A site that mixes greasy helix faces with polar, charged loops poses a chemical problem: a binder must bury the hydrocarbon without stranding groups that were hydrogen-bonded to water. Here the site belonged to a transglutaminase-like domain-containing protein from the Terrabacteria group, and the binder was a nanobody. Every structure, and every gain, loss or tie in affinity, was estimated by computation rather than measured.

Target sequence: MKVYLKPTPVIDCDAPPVREKAQNLTRDKENDVEKTKALFYFVRDEIKYNPYVLHNLAEHNKASATLNRGEGYCVQKAILLAALARAVGIPARLGFADIRNYIVPQKLMELMHGNNLFIYHGYCELYIGQKWVKATPAFDLQMCQEHHIVPVEFNGKNHATFHRYNQEGKLHIEYVCDYGHYPDLPLEEMLKARVKVYGLDYLKMQEDLPNLNFGQ

Starting nanobody: EVQLQASGGGFVQPGGSLRLSCAASGYTRSILGIGWFRQAPGKEREFVSAILLTESGSTYYADSVKGRFTISRDNSKNTVYLQMNSLRAEDTATYYCAPLRLLAGIIFAGPEKYWGQGTQVTVSS

Predicted starting complex, target first:
């Protein structure tokens, strides 16, 4: 348990802004279930989902960096949730899974050459009531409403993972495999795996991407 | 923002060697790595080699160049090198170095406007 309560280079739960935010969100909460619910919904909805935020270096993925920026992708939001939980004495760790997303924006599908497999999707596990509960804070409510996605709800007792179907009953997300849990971000391992799966020999090179989707 | 400049091309006979340089300026901490790409007239641009600018410095090569080309970096000069040995006529192309970035976990090279003019490598007897 102690390893899941400690600050790490990326899960910097001892950074003053992270510690202060976690305390402010949880000081009025009676138990760990209510504390983790407050933390989850802060990360889900107050930190916008943006898959285009820089995430290639450890410094880009620090919890304090995500908190300051106000947006991040699935891994960065999971890191922030873990850091906030650790800051208030709740053991937290990162989890990673491969998923298929059948409903991706056209622009992202083009960058992926039609591949819908997203490897190393990041989520958080929180130790609540003597068990590890999965928490997936990636998609904020506004994005979910705009794209007909069923938002992930968190009650502190049941695993909170992506829904298989969207609000229209169409297949959305399918979990393929799970890599287990980590006390900190395995950045080099993730980068190597992403190069192997997505390759470098067919990357879109001529797309001028002026970051048009950062507002989502 | 990072700017990349490729240099070191030239004319060489089959079996010869050249070393290309990619000099980086600006904020290099904003990119995952540097990739070399090439394009011959009338052909699609293709990946040649890449090096990640991370602690491990992992290197990658297209199958067509493995064993002949070596990518390396000099951190003190913000420069990446591509040593090309045992050159063949089919290696004739304009060579570009490009910044590698992550978007949604996807690695891509771009945008093209930051690659510069490239450097011509001509392998001919």
């Amino acid at each position: 348990m102690k390893v899941y309560l400690k600050p790490t280079p990326v899960i910097d739960c001892d950074a003053p802004p992270v510690r202060e935010k976690a305390q402010n969100l949880t000081r009025d909460k009676e138990n760990d279930v209510e504390k983790t619910k407050a933390l989850f919904y802060f990360v889900r909805d107050e930190i916008k989902y943006n898959p285009y935020v820089l995430h290639n270096l450890a410094e880009h993925n620090k919890a304090s960096a995500t908190l300051n920026r106000g947006e991040g992708y699935c891994v960065q939001k999971a890191i922030l949730l873990a850091a906030l939980a650790r800051a208030v004495g709740i053991p937290a760790r990162l989890g990673f899974a491969d998923i298929r997303n059948y409903i991706v924006p056209q622009k992202l599908m083009e960058l992926m050459h039609g591949n819908n497999l997203f490897i190393y999707h990041g989520y958080c596990e929180l130790y609540i009531g003597q068990k590890w509960v999965k928490a997936t804070p990636a998609f904020d409510l506004q994005m979910c409403q705009e794209h007909h996605i069923v938002p992930v709800e968190f009650n502190g007792k049941n695993h909170a993972t992506f829904h298989r179907y969207n609000q229209e009953g169409k297949l959305h997300i399918e979990y393929v495999c799970d890599y287990g849990h980590y006390p900190d971000l395995p950045l080099e391992e993730m980068l190597k795996a992403r190069v192997k799966v997505y390759g470098l020999d067919y990357l879109k090179m001529q797309e001028d991407l002026p970051n048009l989707n950062f507002g989502q | 923002e990072v700017q990349l400049q490729a240099s070191g091309g030239g004319f060489v006979q089959p079996g010869g060697s050249l070393r290309l340089s990619c000099a980086a300026s600006g904020y290099t901490r904003s990119i995952l790595g540097i990739g070399w790409f090439r394009q011959a007239p009338g052909k699609e641009r293709e990946f040649v080699s890449a090096i990640l600018l991370t602690e491990s410095g992992s290197t990658y090569y297209a199958d067509s160049v493995k064993g002949r080309f070596t990518i390396s970096r000099d951190n003190s000069k913000n420069t990446v090198y591509l040593q090309m040995n045992s050159l063949r006529a089919e290696d004739t192309a304009t060579y570009y170095c490009a910044p590698l970035r992550l978007l949604a976990g996807i690695i891509f090279a771009g945008p093209e406007k930051y690659w510069g003019q490239g450097t011509q490598v001509t392998v001919s007897s």

Numbering runs sequentially along each chain, not by an antibody scheme. Edits were always to the nanobody, and each mutant was made from and compared with the template, the best design so far.

The first mutant combined Arg101→Thr, Ile106→Met and Phe108→Trp in CDR3. Arg101 had grazed the target's Leu54, Ile106 lay against its Met112 and Tyr198, and Phe108 against its Leu209. Predicted affinity fell, and the template stayed. The nanobody shifted: Thr101 hydrogen-bonded to target Asn56, Met106 kept the old partners, and Trp108 met target Leu111, Met112 and Tyr202. These contacts did not explain the loss.

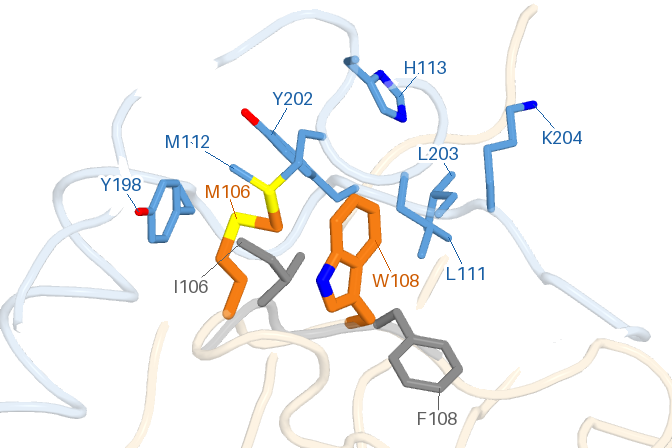
Phe108→Trp and Ile106→Met near target Leu111, Met112 and Tyr198, with old side chains gray, new ones orange and target residues blue. These views use one predicted model apiece and draw its polar contacts as dashes; the text follows the consensus of the predictions, so the two can differ.

The next mutant paired Phe108→Trp with Leu52→Phe and Ser56→Ala in CDR2. Phe108 touched target Leu209, Leu52 had no steady partner, and Ser56 hydrogen-bonded to target Glu188. The trio was predicted to boost binding and became the template. Phe52 reached the target's Leu191 and Val195, Ala56 rested against its Glu188, and Trp108 met its Leu111 and Phe214. Larger rings plausibly buried more hydrophobic surface, though no edit could be credited alone.

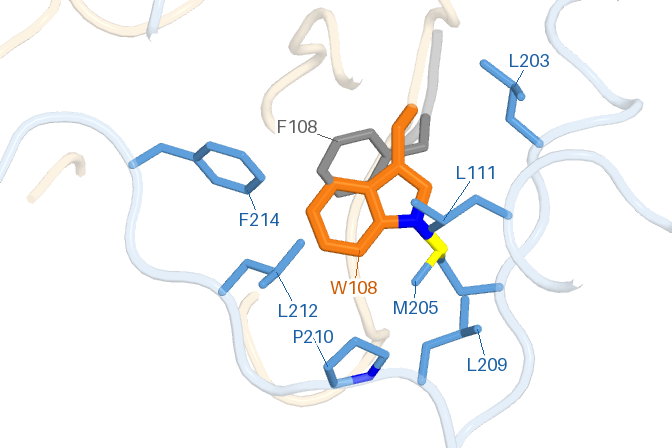
Phe108→Trp near target Leu111, Leu209 and Phe214.

Arg101→Ile, Ile106→Met and Ile107→Trp came next, all in CDR3. Arg101 now leaned on the target's Phe214, Ile106 on its Met112 and Tyr198, and Ile107 on its Val195, Leu200 and Leu203. Predicted affinity fell sharply, so the edits were dropped. No reliable placement emerged. Tryptophan may have crowded the space that isoleucine filled, but the other edits could also have contributed.

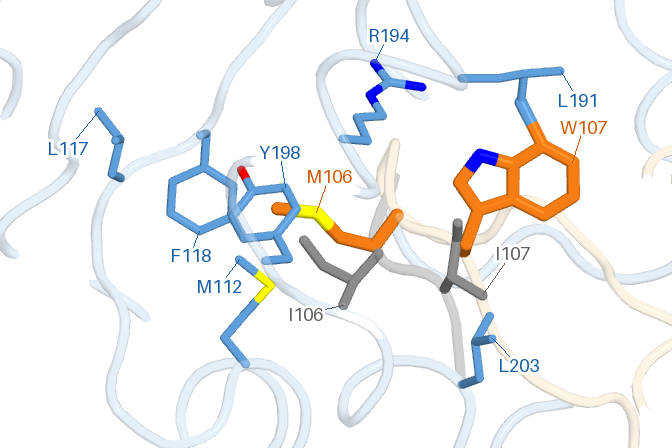
Ile107→Trp and Ile106→Met near target Met112, Arg194, Tyr198 and Leu203.

Leu32→Ser changed a CDR1 residue nestled against target Asn56 and Leu191. This edit was predicted to diminish binding greatly and was discarded. The complex could not be modelled with confidence, probably because a small, polar serine could not replace leucine's hydrophobic bridge between a target loop and helix.

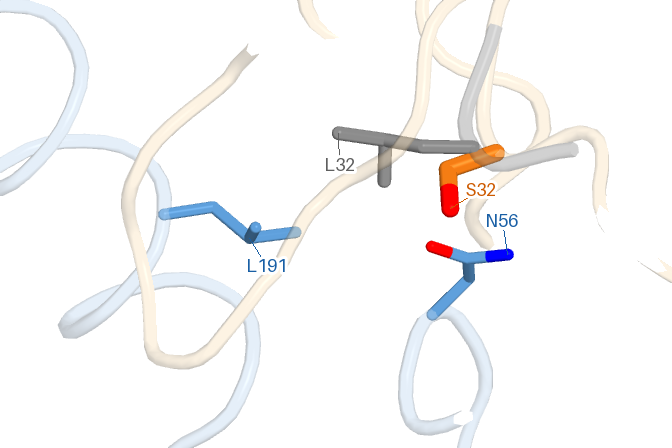
Leu32→Ser near target Asn56 and Leu191, with the mutant laid onto the template's pose.

Tyr27→Asn removed a CDR1 ring that only brushed target His60. Predicted affinity was essentially unchanged, and the template kept its tyrosine. Asn27 found no steady partner, while the nanobody's Leu103 and Pro111 picked up target Leu209 and Glu207, respectively. The ring had apparently contributed little.

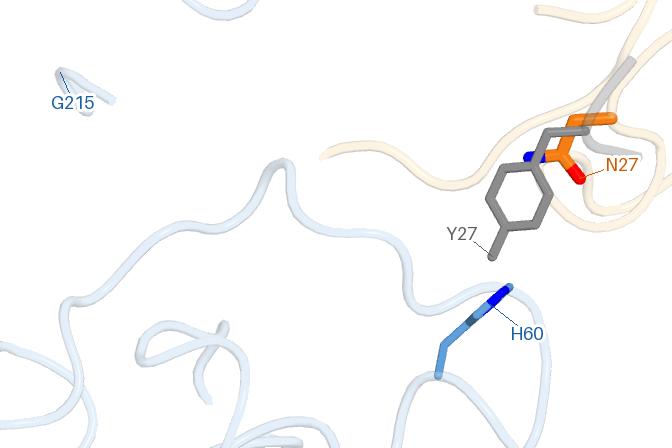
Tyr27→Asn near target His60 and Gly215.

Gly105→Pro altered a CDR3 residue whose backbone hydrogen-bonded to target His55 and Arg194. A steep fall in predicted affinity left the template in place. The mutant had no dependable docking arrangement. Proline lacks an amide hydrogen and restricts backbone angles, either of which could have disrupted those bonds.

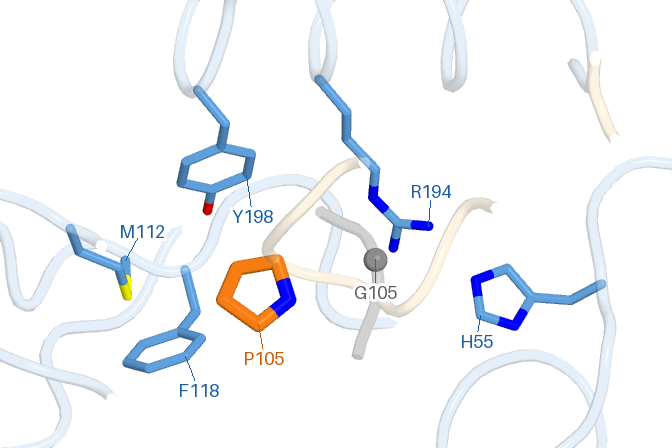
Gly105→Pro near target His55, Arg194 and Tyr198.

Another mutant joined Thr28→Ile in CDR1 to Ala109→Trp in CDR3. Thr28 had no regular contact, and Ala109 skimmed target Leu203 and Met205. Predicted affinity rose, and both edits entered the template. Ile28 remained unengaged, whereas Trp109 lay against target Leu200 and hydrogen-bonded to its backbone. The nanobody's Ser58 also gained a bond to target Glu188. An indole offers both a broad face and a hydrogen-bond donor, making Trp109 the likelier contributor, although it was not tested alone.

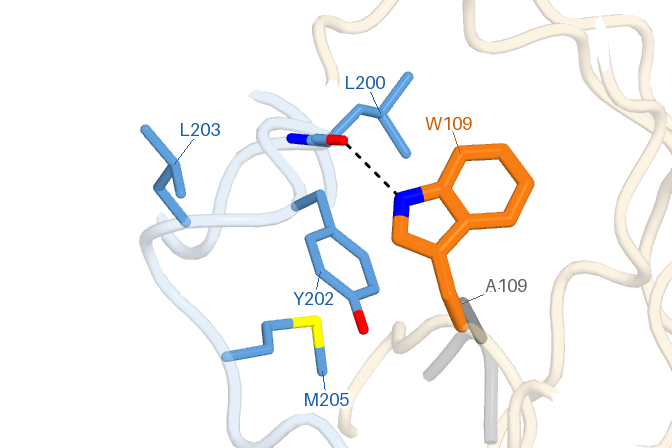
Ala109→Trp near target Leu200, Leu203 and Met205.

Arg101→Thr was then tried by itself, at a point when the arginine had no lasting target contact. The edit was predicted to boost binding and was carried forward. Thr101 hydrogen-bonded to target Asn56, suggesting that a short hydroxyl side chain suited this loop better than a long, flexible cation. The same edit had been in the first mutant, a reminder that a losing combination can hide a useful change.

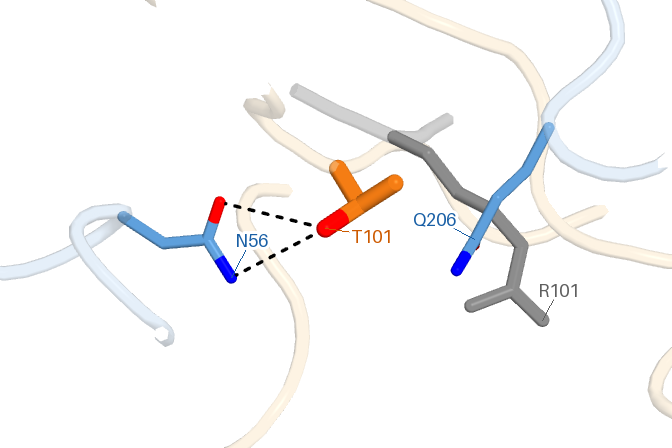
Arg101→Thr near target Asn56 and Gln206.

Ile31→Ser, Thr54→Tyr and Trp108→Leu spanned all three CDRs. Ile31 lightly touched the target's Asn56 and Leu57, and Thr54 hydrogen-bonded to its Glu188. Trp108 by now sat among target Leu108, Leu111, Lys204, Met205, Gln206 and Leu209. Predicted affinity fell heavily, and the template stood. With no trustworthy model of the complex, shrinking the tryptophan and disturbing the Glu188 bond both remained plausible causes.

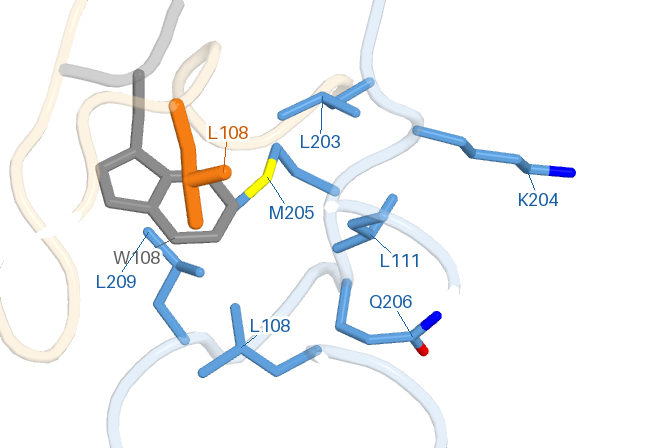
Trp108→Leu near target Leu108, Leu111, Met205 and Leu209.

Ser30→Asp and Leu32→Gln in CDR1 came with Lys113→Glu in CDR3. Ser30 touched the target's Leu54 and bonded through its backbone to target Asn56, Leu32 contacted target Asn56 and Leu191, and Lys113 just reached target Glu207. The set was predicted to diminish binding severely and was abandoned. Its placement was uncertain. The loss again fitted a need for hydrocarbon at position 32, though the new acids might also have been repelled by target glutamates.

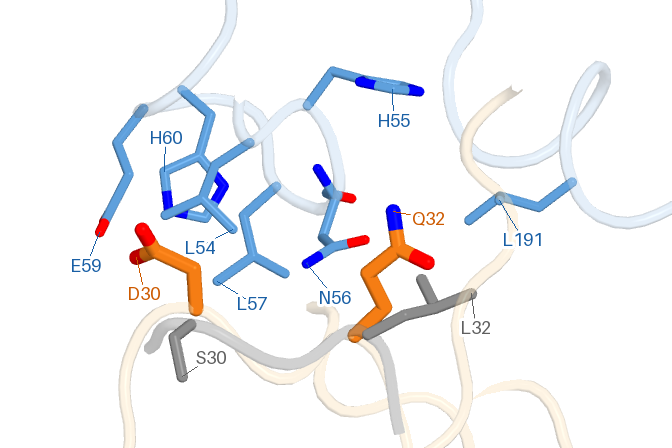
Leu32→Gln and Ser30→Asp near target Leu54, Asn56 and Leu191, with the mutant laid onto the template's pose.

Arg29→Ser replaced a CDR1 residue that lay along the target's Leu57, formed a salt bridge with its Glu59 and made a backbone hydrogen bond to its His60. Predicted affinity fell a long way, so arginine stayed. Ser29 held nothing steadily and the nanobody moved, with Ser30 losing target Leu54 and Asn56, and Leu32 losing target Leu191. Arginine's reach and charge had probably anchored the loop.

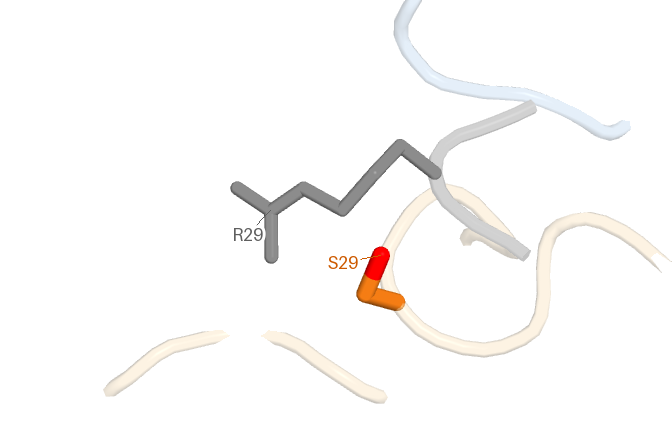
Arg29→Ser, with the template laid onto the new pose and no target residue close enough to draw.

Gly57→Ile in CDR2 accompanied Glu112→Ile in CDR3. Gly57 had no stable contact, while Glu112 made a backbone hydrogen bond to target Glu207 despite their like charges. The pair was predicted to diminish binding strongly and was not kept. No convincing complex was obtained to show why, though a branched residue in place of glycine may have strained CDR2.

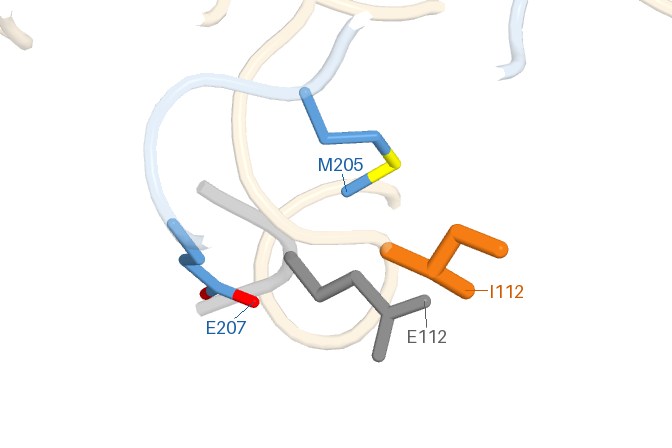
Glu112→Ile near target Met205 and Glu207, with the mutant laid onto the template's pose.

Arg29→His, Phe52→Val and Gly110→Tyr were tested together. Arg29 engaged the target's Leu57, Glu59 and His60, Phe52 covered its Leu191 and Val195, and Gly110 in CDR3 grazed its Met205 and Gln206. Predicted affinity fell, leaving the template unchanged. His29 kept the backbone bond but lost the salt bridge, Val52 only skimmed target Leu191, and Tyr110 scarcely met target Met205. The shorter side chains at 29 and 52 likely gave up more than the tyrosine added.

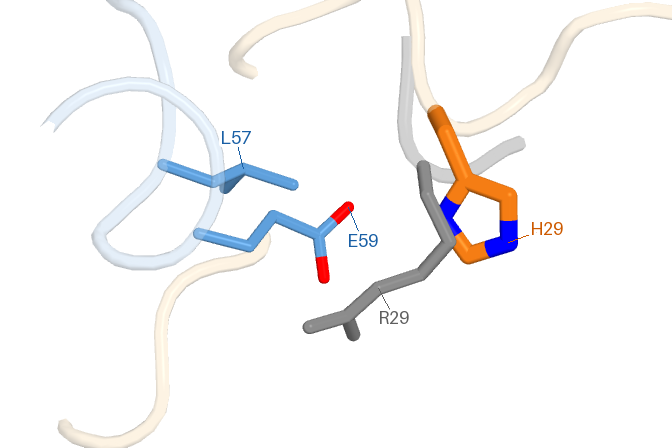
Arg29→His near target Leu57 and Glu59.

Phe52→Lys was combined with Leu103→Val in CDR3. Phe52 rested on the target's Leu191 and Val195, and Leu103 on its Tyr52, Gln206 and Leu209. The prediction was for greatly diminished binding, and neither edit was retained. The mutant could not be docked reliably. Lysine would have brought charge to a greasy patch and valine would have shortened the reach of position 103, so either might have been responsible.

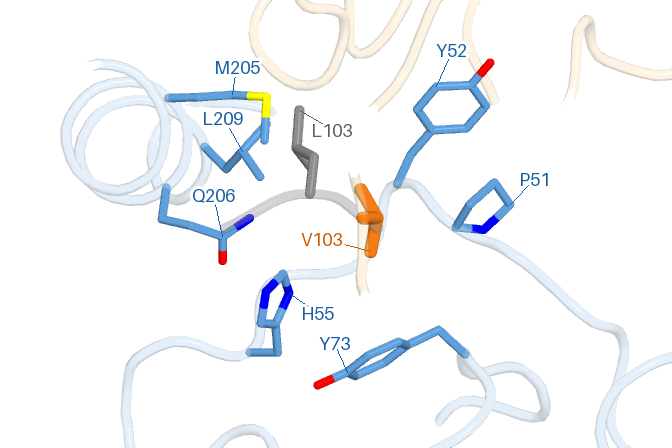
Leu103→Val near target Tyr52, Gln206 and Leu209.

Trp108→Asp and Glu112→Lys changed the charges of CDR3. Trp108 occupied the patch around target Leu108, Leu111, Met205 and Leu209, and Glu112 sat beside target Glu207. Predicted affinity fell markedly, and the template was kept. The nanobody shifted, both new residues made only glancing contacts, and Thr101 and Leu102 lost their bonds to target Asn56. Lysine formed no salt bridge, and a small anion was probably a poor substitute for the indole.

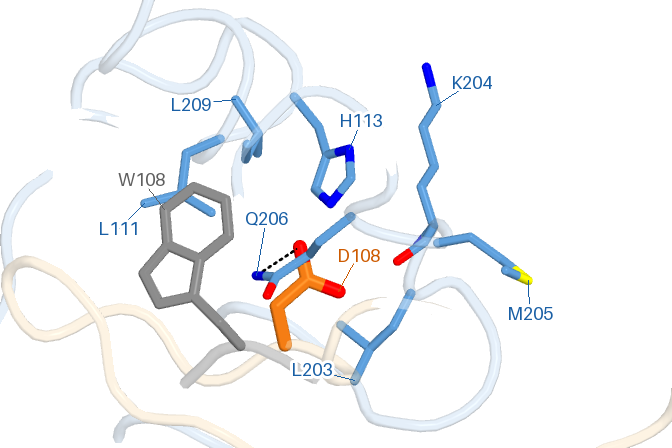
Trp108→Asp near target Leu111, Lys204, Met205 and Leu209.

The best design overall was therefore the template carrying Thr28→Ile, Leu52→Phe, Ser56→Ala, Arg101→Thr, Phe108→Trp and Ala109→Trp. Its interface was modelled with confidence, and its predicted affinity was far above that of the starting nanobody.

Best design: EVQLQASGGGFVQPGGSLRLSCAASGYIRSILGIGWFRQAPGKEREFVSAIFLTEAGSTYYADSVKGRFTISRDNSKNTVYLQMNSLRAEDTATYYCAPLTLLAGIIWWGPEKYWGQGTQVTVSS

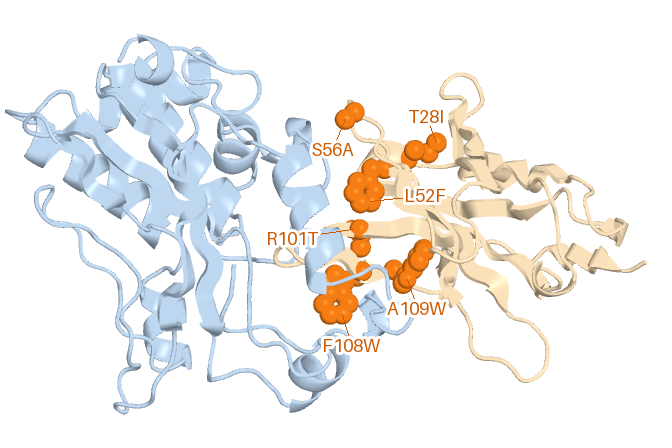
The whole final complex, with the target pale blue, the nanobody pale orange and side chains that differ from the start as orange spheres.

For this target, the predictions favored hydrophobic side chains against the helices: the nanobody's Leu32 and Phe52 over target Leu191, and its Trp108 by target Leu108 and Leu111. They also favored keeping Leu103, Ile106 and Ile107 in CDR3, with Trp109 bonding to the backbone of target Leu200. Along the polar loop, they favored the nanobody's long, positive Arg29 for target Glu59, its short Thr101 for target Asn56, and its Gly105 for backbone bonds to target His55 and Arg194. Hydroxyls at nanobody positions 54 and 58 served target Glu188, while position 27 seemed tolerant.

The clearest things to avoid, each predicted from a lone edit, were serine at nanobody position 29 or 32 and proline at 105. Smaller or charged residues at 52 and 108, and extra bulk at 57 or 107, were also disfavored, though only in combination with other edits.